A nanobody meets single-stranded DNA-binding protein

A leucine on a helix of single-stranded DNA-binding protein from Pseudomonadota offers a greasy foothold, with a methionine one turn away and a strand nearby. Here we follow a 117-residue nanobody as its side chains are swapped around that site. The structures and binding effects all come from computation, so they are plausible guesses rather than measurements.

Target sequence: MDRASFELIGNVGKLEIKPTNSGRQVAIISLATSERWKTEDGEKHERTYWHRVAVFAPAKVALIASMVQQGTRLRLVGQIRPGSWEDERGQTRYTVEFVISGVGEVEILARGKPKADAERAADKANASGSTGSARRTPA

Starting nanobody: EVQLVESGGGLVQPGGSLRLSCAASGGTSSNYVMGWFRQAPGKEREFVAAILLSDGSAAYADSVKGRFTISADNSKNTAYLQMNSLKPEDTAVYYCAKFKYLNPTDWGQGTLVTVSS

This is the structural model for those sequences.
């Protein structure tokens, strides 16, 4: 059986819900995945890759629109869809799309907290002079 | 292997209300997405609403937003669909579904809702 699939595990950066030409909706997910490594001198490095995933099944789009937000950690499984188009100069340009249809999988691994709210609360506490240094050992 | 049992269908006048229930039994205890689809004669089965049982996050088809409310009782593994301001176009067989990876994988037998004067 022929197969061309992808699997991505990462965190949502942007979610857009857009109409298609047919009037149905598509969810466009921008998903970040990261690589980490050390150099020989022990320095830690990290590289982030961004992936665009299009989701077409109507029920799945509605669920994503409601349940997925920036920071949500997802596992996505779907189809690799090659394509092409002709540019202004008549040259063929090739694309590779990641697509989730009715048979693809969306797994919510963690909802995540809005980072801005947590950081804003921490910054406010620090600005007021309040510290977490009173964290304590049992007395 | 989950068994889904719907109840609450019936005949109602336009503008009326009905509440559907779907009880899940069997399967592994876990964080479920449960929901409702409906199928009118001669049409494809269409999504209505779904809920994540763990935190109550809900999704709705545009055609029912503001009129239908999905809720859950985790202690009973039961989802409820409160249908208000019903219209003749809401007439359909309503199917409860359990989702896996946001795919409906398990279905109830359906309950008929008829909205007619």
């Amino acid at each position: 059986m022929d197969r061309a699939s992808f699997e991505l595990i990462g965190n949502v950066g942007k979610l857009e819900i857009k109409p298609t030409n047919s009037g149905r909706q598509v969810a466009i997910i921008s998903l970040a995945t990261s690589e980490r490594w050390k150099t020989e001198d022990g320095e830690k490095h990290e590289r982030t890759y961004w992936h665009r995933v299009a989701v077409f099944a109507p029920a799945k789009v509605a669920l994503i629109a409601s349940m997925v937000q920036q920071g949500t950690r997802l596992r996505l499984v779907g189809q690799i869809r090659p394509g092409s188009w002709e540019d202004e100069r008549g040259q063929t340009r090739y694309t590779v799309e990641f697509v989730i249809s009715g048979v693809g999988e969306v797994e919510i691994l963690a909802r995540g907290k809005p980072k801005a709210d947590a950081e804003r609360a921490a910054d406010k506490a620090n600005a007021s002079g309040s510290t977490g240094s009173a964290r304590r050992t049992p007395a | 292997e989950v068994q889904l049992v719907e109840s609450g269908g019936g005949l109602v006048q336009p503008g009326g209300s009905l509440r559907l229930s779907c009880a899940a039994s069997g399967g592994t205890s876990s964080n479920y997405v449960m929901g409702w689809f409906r199928q009118a004669p001669g049409k494809e089965r269409e999504f209505v609403a779904a809920i994540l049982l763990s935190d109550g996050s809900a999704a709705y088809a545009d055609s029912v937003k503001g009129r239908f409310t999905i809720s859950a009782d985790n202690s009973k593994n039961t989802a409820y669909l409160q249908m208000n301001s019903l219209k003749p176009e809401d007439t359909a067989v309503y199917y409860c579904a359990k989702f896996k990876y946001l795919n409906p994988t398990d279905w109830g037998q359906g309950t008929l809702v008829t909205v007619s004067s």

Numbering runs sequentially along each chain, not by an antibody scheme. At the start, the binder's framework and all three CDR loops meet the target helix carrying that leucine, Leu63, and Met67. CDR3 also lies along the target strand around Val106, while CDR2 reaches target Arg111. Each mutant is built on, and compared with, the best design so far.

Does Leu52Met weaken binding? Prediction: no, binding looks unaffected. In CDR2, leucine only grazes target Met67 and Arg111. Methionine rests more fully against Met67, but to no clear benefit, so Leu52 stays.

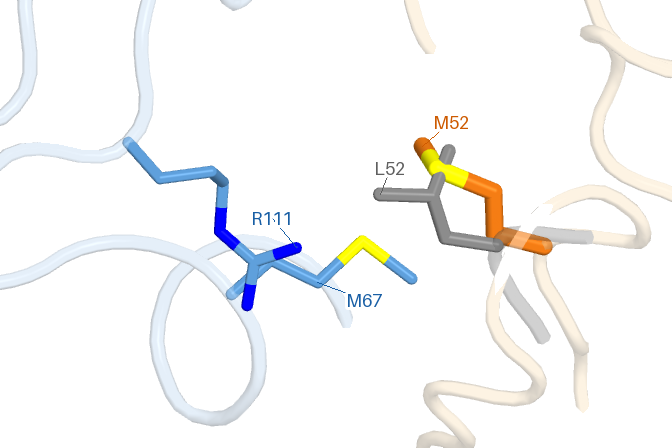
Leu52Met beside target Met67 and Arg111, with the old side chain gray, the new one orange and target residues blue. These views use one predicted model apiece and draw its polar contacts as dashes; the text follows the consensus of the predictions, so the two can differ.

What does Ser57Arg + Ala58Pro do to binding strength? Prediction: it increases. CDR2 position 57 trades a hydrogen bond to target Arg111 for one to the backbone of Ser66, and the long arginine lies against Ser66 and Met67. Binder position 58 keeps its backbone hydrogen bond to Ser66. This mutant alone cannot divide the credit, and both swaps carry forward.

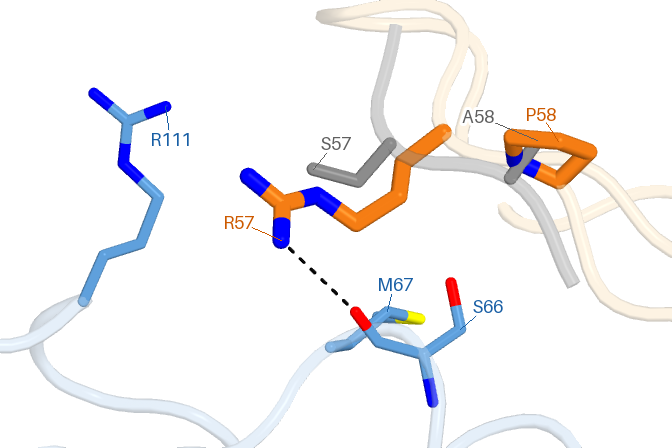
Ser57Arg + Ala58Pro with target Ser66, Met67 and Arg111.

Does Ala50Tyr + Tyr101Ile strengthen or weaken binding? Prediction: it weakens it greatly. The nanobody adopts a different pose. In CDR2, Ala50 hardly reaches target Leu63, whereas tyrosine meets Met67, Ile108 and Arg111 and hydrogen-bonds to the Met67 backbone. In CDR3, position 101 still touches target Glu105 but loses Glu107 and its backbone pairing with Val106. Either swap could be responsible, and neither is kept.

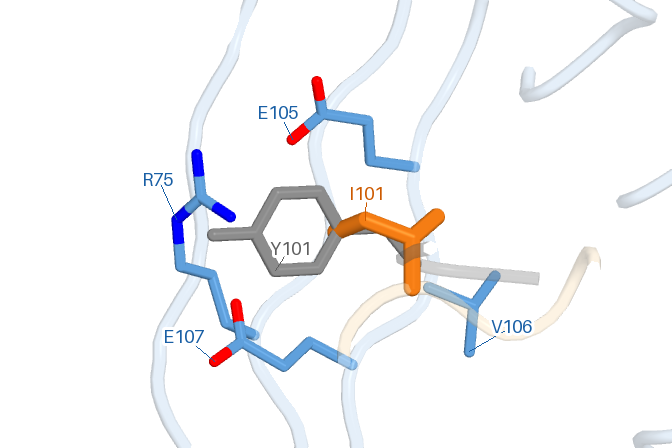
The Tyr101Ile swap with target Arg75, Glu105, Val106 and Glu107.

Might Pro58Gly bind more poorly? Prediction: no, binding should be similar. Glycine makes the same backbone hydrogen bond to target Ser66, which needs no side chain. Binder Ala50 gains contact with target Leu63, while binder Arg57 stops leaning on Ser66. Pro58 remains.

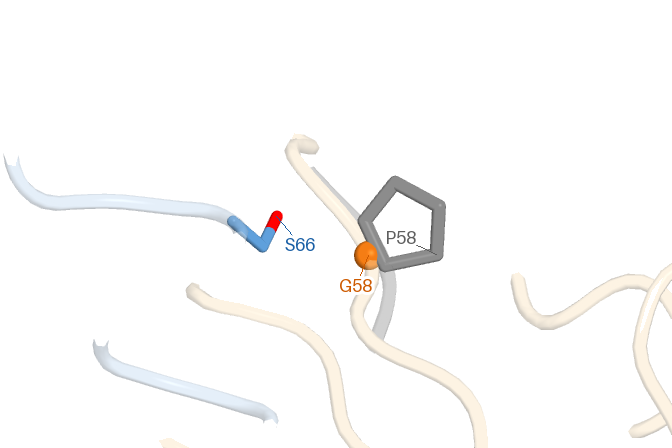
Pro58Gly next to target Ser66.

Would Val33Ile hurt the binder's grip? Prediction: no, it would improve it. This CDR1 valine only brushes target Leu63 and Met67. Isoleucine, one carbon larger, settles against Met67, and that hydrophobic fit probably outweighs the loss of packing between binder Arg57 and target Ser66. Ile33 joins the best design so far.

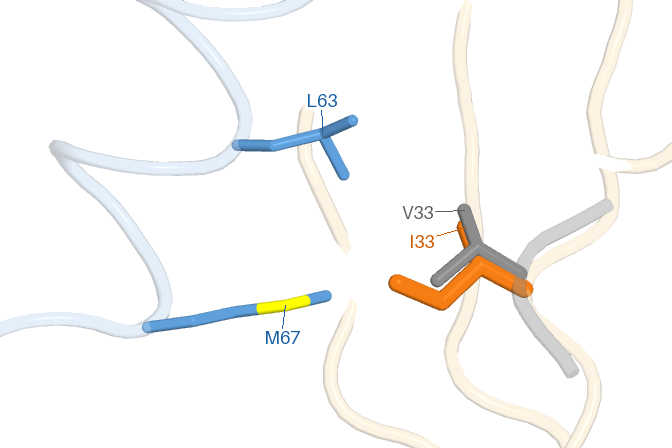
Val33Ile with target Leu63 and Met67.

Does Pro58Lys weaken binding? Prediction: yes, it does. The backbone bond from position 58 to target Ser66 survives, but binder Arg57 moves its hydrogen bond from the backbone of Ser66 to that of Met67. These small changes do not clearly explain the loss. Proline stays.

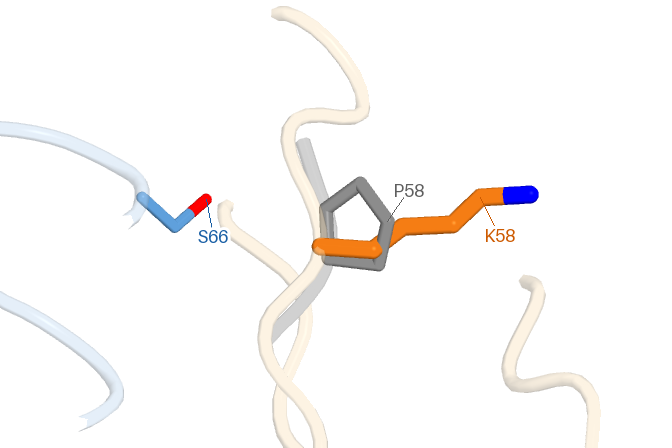
Pro58Lys beside target Ser66.

How does Ala59Trp affect binding strength? Prediction: it drops sharply. The binder's Ala59, in CDR2, nestles against target Ala62 and Leu63. Tryptophan instead meets Ser66, Met67 and Ile108, with a hydrogen bond to the Met67 backbone. The pose shifts, and framework residues Phe37 and Phe47 leave the target's own Ala59 for spots farther along the helix. The double ring seems too large for the original fit and is dropped.

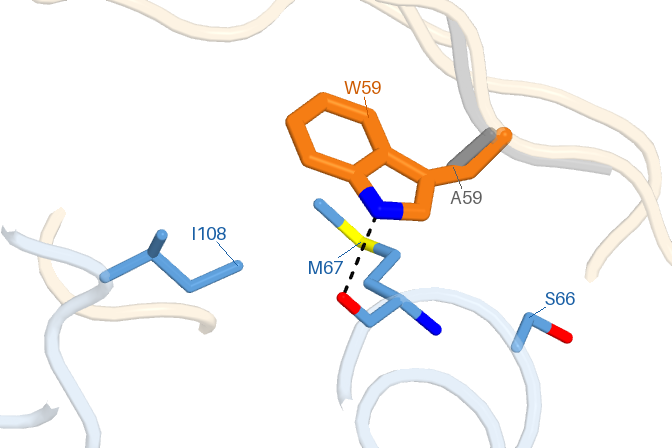
Ala59Trp with target Ser66, Met67 and Ile108, the old binder laid onto the new pose.

Is Tyr101Ile alone likely to strengthen or weaken binding? Prediction: it should weaken it. Isoleucine still contacts target Glu105 and Glu107, but the backbone pairing with Val106 disappears and the pose shifts. Tyrosine's flat ring may help hold CDR3 in line with the strand, and it stays.

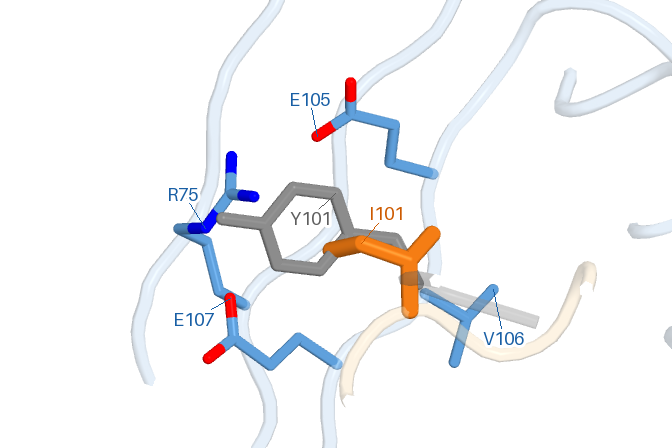
Tyr101Ile among target Arg75, Glu105, Val106 and Glu107.

Might Ala59His + Tyr101Gln bind less well? Prediction: yes, poorer binding is expected. Histidine exchanges alanine's contacts with target Ala62 and Leu63 for Ser66 and Met67, hydrogen-bonding to Ser66. Glutamine keeps target Glu107 and bonds to the Ile108 backbone, while the pairing with Val106 passes to binder Leu102. The new polar bonds apparently cannot make up for a shifted pose, and both swaps are discarded.

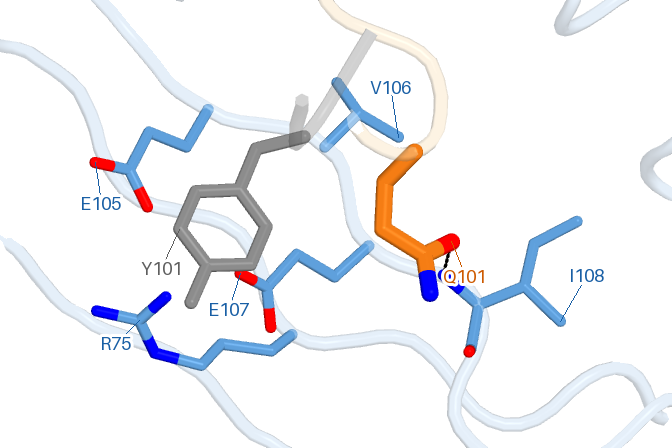
The Tyr101Gln swap with target Arg75 and Glu105 through Ile108.

Would reverting with Arg57Ser loosen the grip? Prediction: yes, it would weaken binding. Serine regains its hydrogen bond to target Arg111 but gives up the Ser66 backbone bond and the Met67 contact. Arginine's reach to the helix seems worth sitting near the like charge of Arg111, which suggests it drove the earlier paired gain. Arg57 is retained.

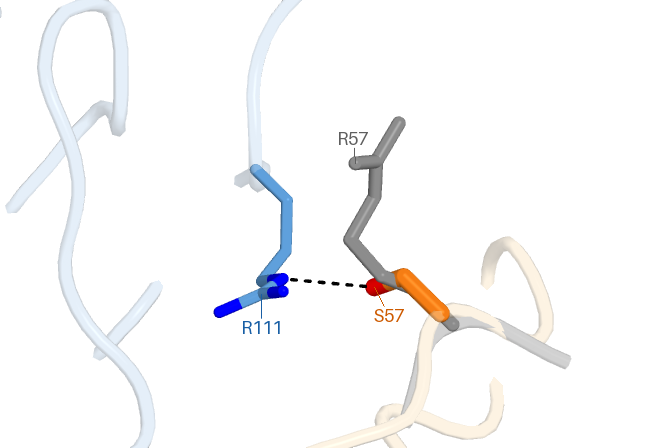
Arg57Ser near target Arg111, the old binder laid onto the new pose.

Does Arg57Tyr + Asn103His weaken binding? Prediction: yes, severely. Tyrosine rests against target Met67 and Arg111 but lacks arginine's bond to the Ser66 backbone. In CDR3, Asn103 hydrogen-bonds to target Lys60 and the Gly104 backbone, whereas histidine merely skims Lys60 and Gly102. Losing polar anchors in both loops is a likely cause, though their shares are unknown. Neither swap is kept.

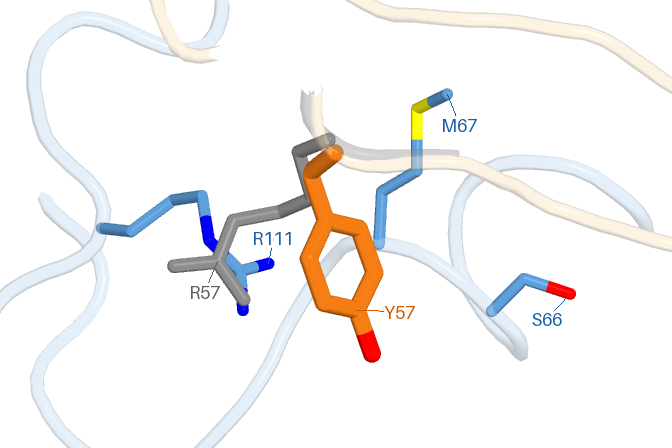
The Arg57Tyr swap with target Ser66, Met67 and Arg111, the old binder laid onto the new pose.

What is the impact of Ala50Trp on binding strength? Prediction: it falls steeply. Where alanine lightly touches target Leu63, tryptophan reaches Met67, Ile108 and Arg111. Meanwhile binder Arg57 loses its bond to target Ser66, and binder Ala59 loses Ala62 and Leu63. Bulk here probably pries neighbors off the helix, which also fits the earlier mutant containing Tyr50. Alanine stays.

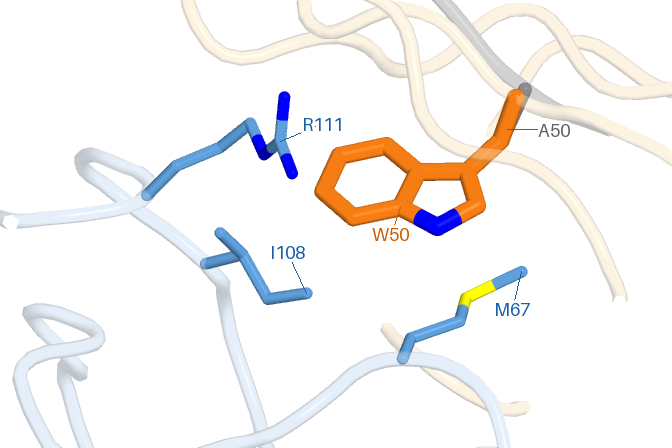
Ala50Trp with target Met67, Ile108 and Arg111, the old binder laid onto the new pose.

Does Leu102Phe strengthen or weaken binding? Prediction: it strengthens it. This CDR3 leucine touches target Leu63 and Val106. Phenylalanine keeps both and adds Lys60, Ile64 and Ile108, so its broad ring appears to fill the largely hydrophobic space between helix and strand more completely. Phe102 carries forward.

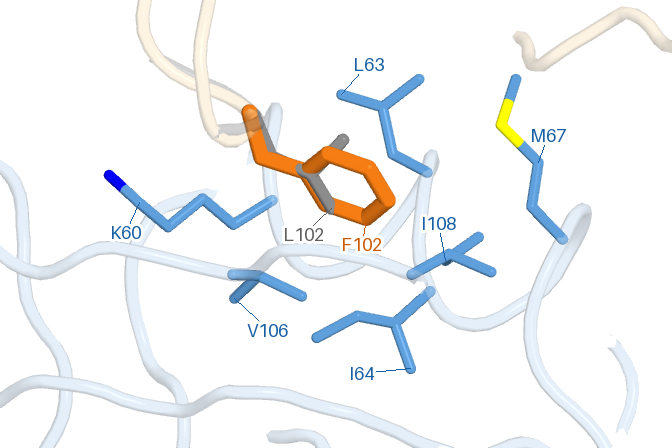
Leu102Phe among target Lys60, Leu63, Ile64, Met67, Val106 and Ile108.

Might Pro58Ala bind more poorly? Prediction: no, binding should be much the same. The backbone bond to target Ser66 persists, and binder Arg57 adds a bond to the target's Met67 backbone. The proline ring looks dispensable, but with no clear gain from alanine it remains.

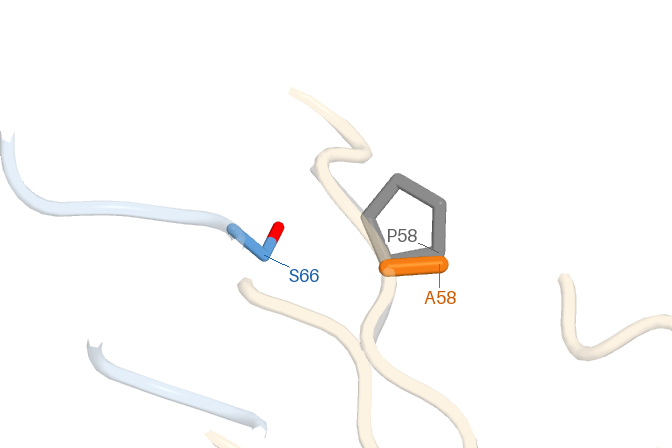
Pro58Ala alongside target Ser66.

Would Phe102Glu hurt the binder's grip? Prediction: yes, drastically. The mutant cannot be placed reliably on the target, so its contacts are unknown. Presumably a negative charge is costly where the ring lay among target Leu63, Ile64, Val106 and Ile108. The swap is rejected.

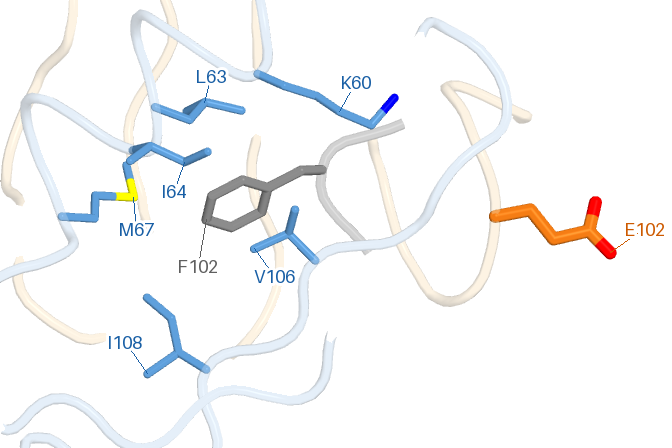
Phe102Glu laid onto the earlier design's pose, with target Lys60, Leu63, Ile64, Met67, Val106 and Ile108.

Does Phe102His weaken binding? Prediction: yes, by a wide margin. Histidine still meets target Leu63, Val106 and Ile108 and even hydrogen-bonds to the Val106 backbone, but it loses Lys60 and Ile64. A smaller, more polar ring seems a poor match for this greasy space, so phenylalanine stays.

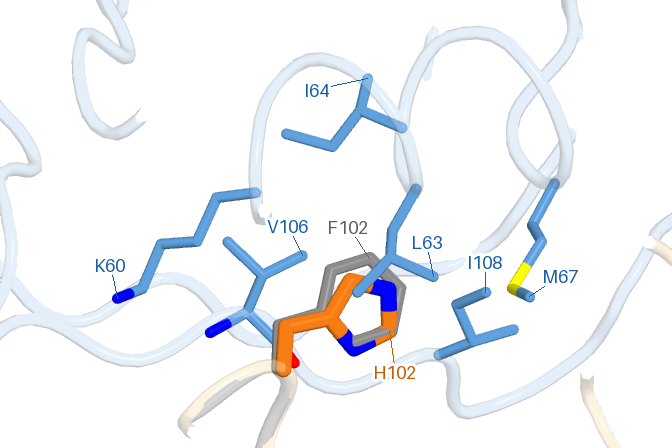
Phe102His with target Lys60, Leu63, Ile64, Met67, Val106 and Ile108.

How does Phe99Tyr change binding strength? Prediction: it decreases. Either ring at this CDR3 position sits against target Leu63. Binder Ile33 loses its own contact with Leu63, while binder Phe102 gains a backbone bond to target Val106. The added hydroxyl may disturb the packing around the leucine, though the contacts do not settle this. Phe99 is retained.

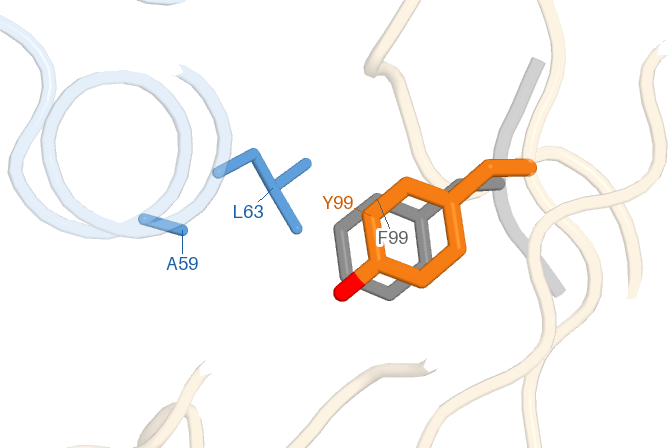
Phe99Tyr beside target Ala59 and Leu63.

The best design overall is Val33Ile + Ser57Arg + Ala58Pro + Leu102Phe. It is predicted to bind far better than the starting nanobody, with a confidently modelled interface.

Final sequence: EVQLVESGGGLVQPGGSLRLSCAASGGTSSNYIMGWFRQAPGKEREFVAAILLSDGRPAYADSVKGRFTISADNSKNTAYLQMNSLKPEDTAVYYCAKFKYFNPTDWGQGTLVTVSS

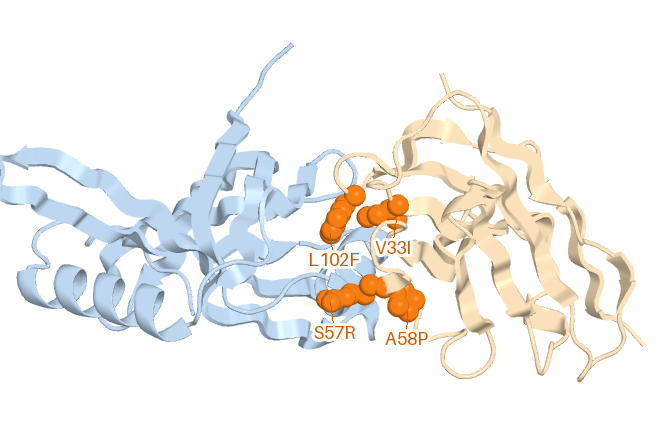
The final complex, with the target pale blue, the binder pale orange and the side chains that differ from the start as orange spheres.

So what does this target want? The predictions favor hydrophobic side chains around its Leu63 and Met67: isoleucine at binder position 33, phenylalanine at 99, and phenylalanine at 102 bridging helix and strand. Around that core, they favor binder Arg57 bonding to the target's Ser66 backbone and binder Tyr101 pairing with Val106. The design also keeps Asn103 bonded to target Lys60 and Gly104, and Asp55 salt-bridged to target Arg111, though neither is tested alone.

Binder position 58 bonds through its backbone and accepts proline, glycine or alanine, but fares worse with lysine. Above all, the predictions favor keeping binder positions 50 and 59 small and avoiding charged or polar side chains at 102. Extra contacts appear to be a poor bargain when they pull the rest of the binder out of place.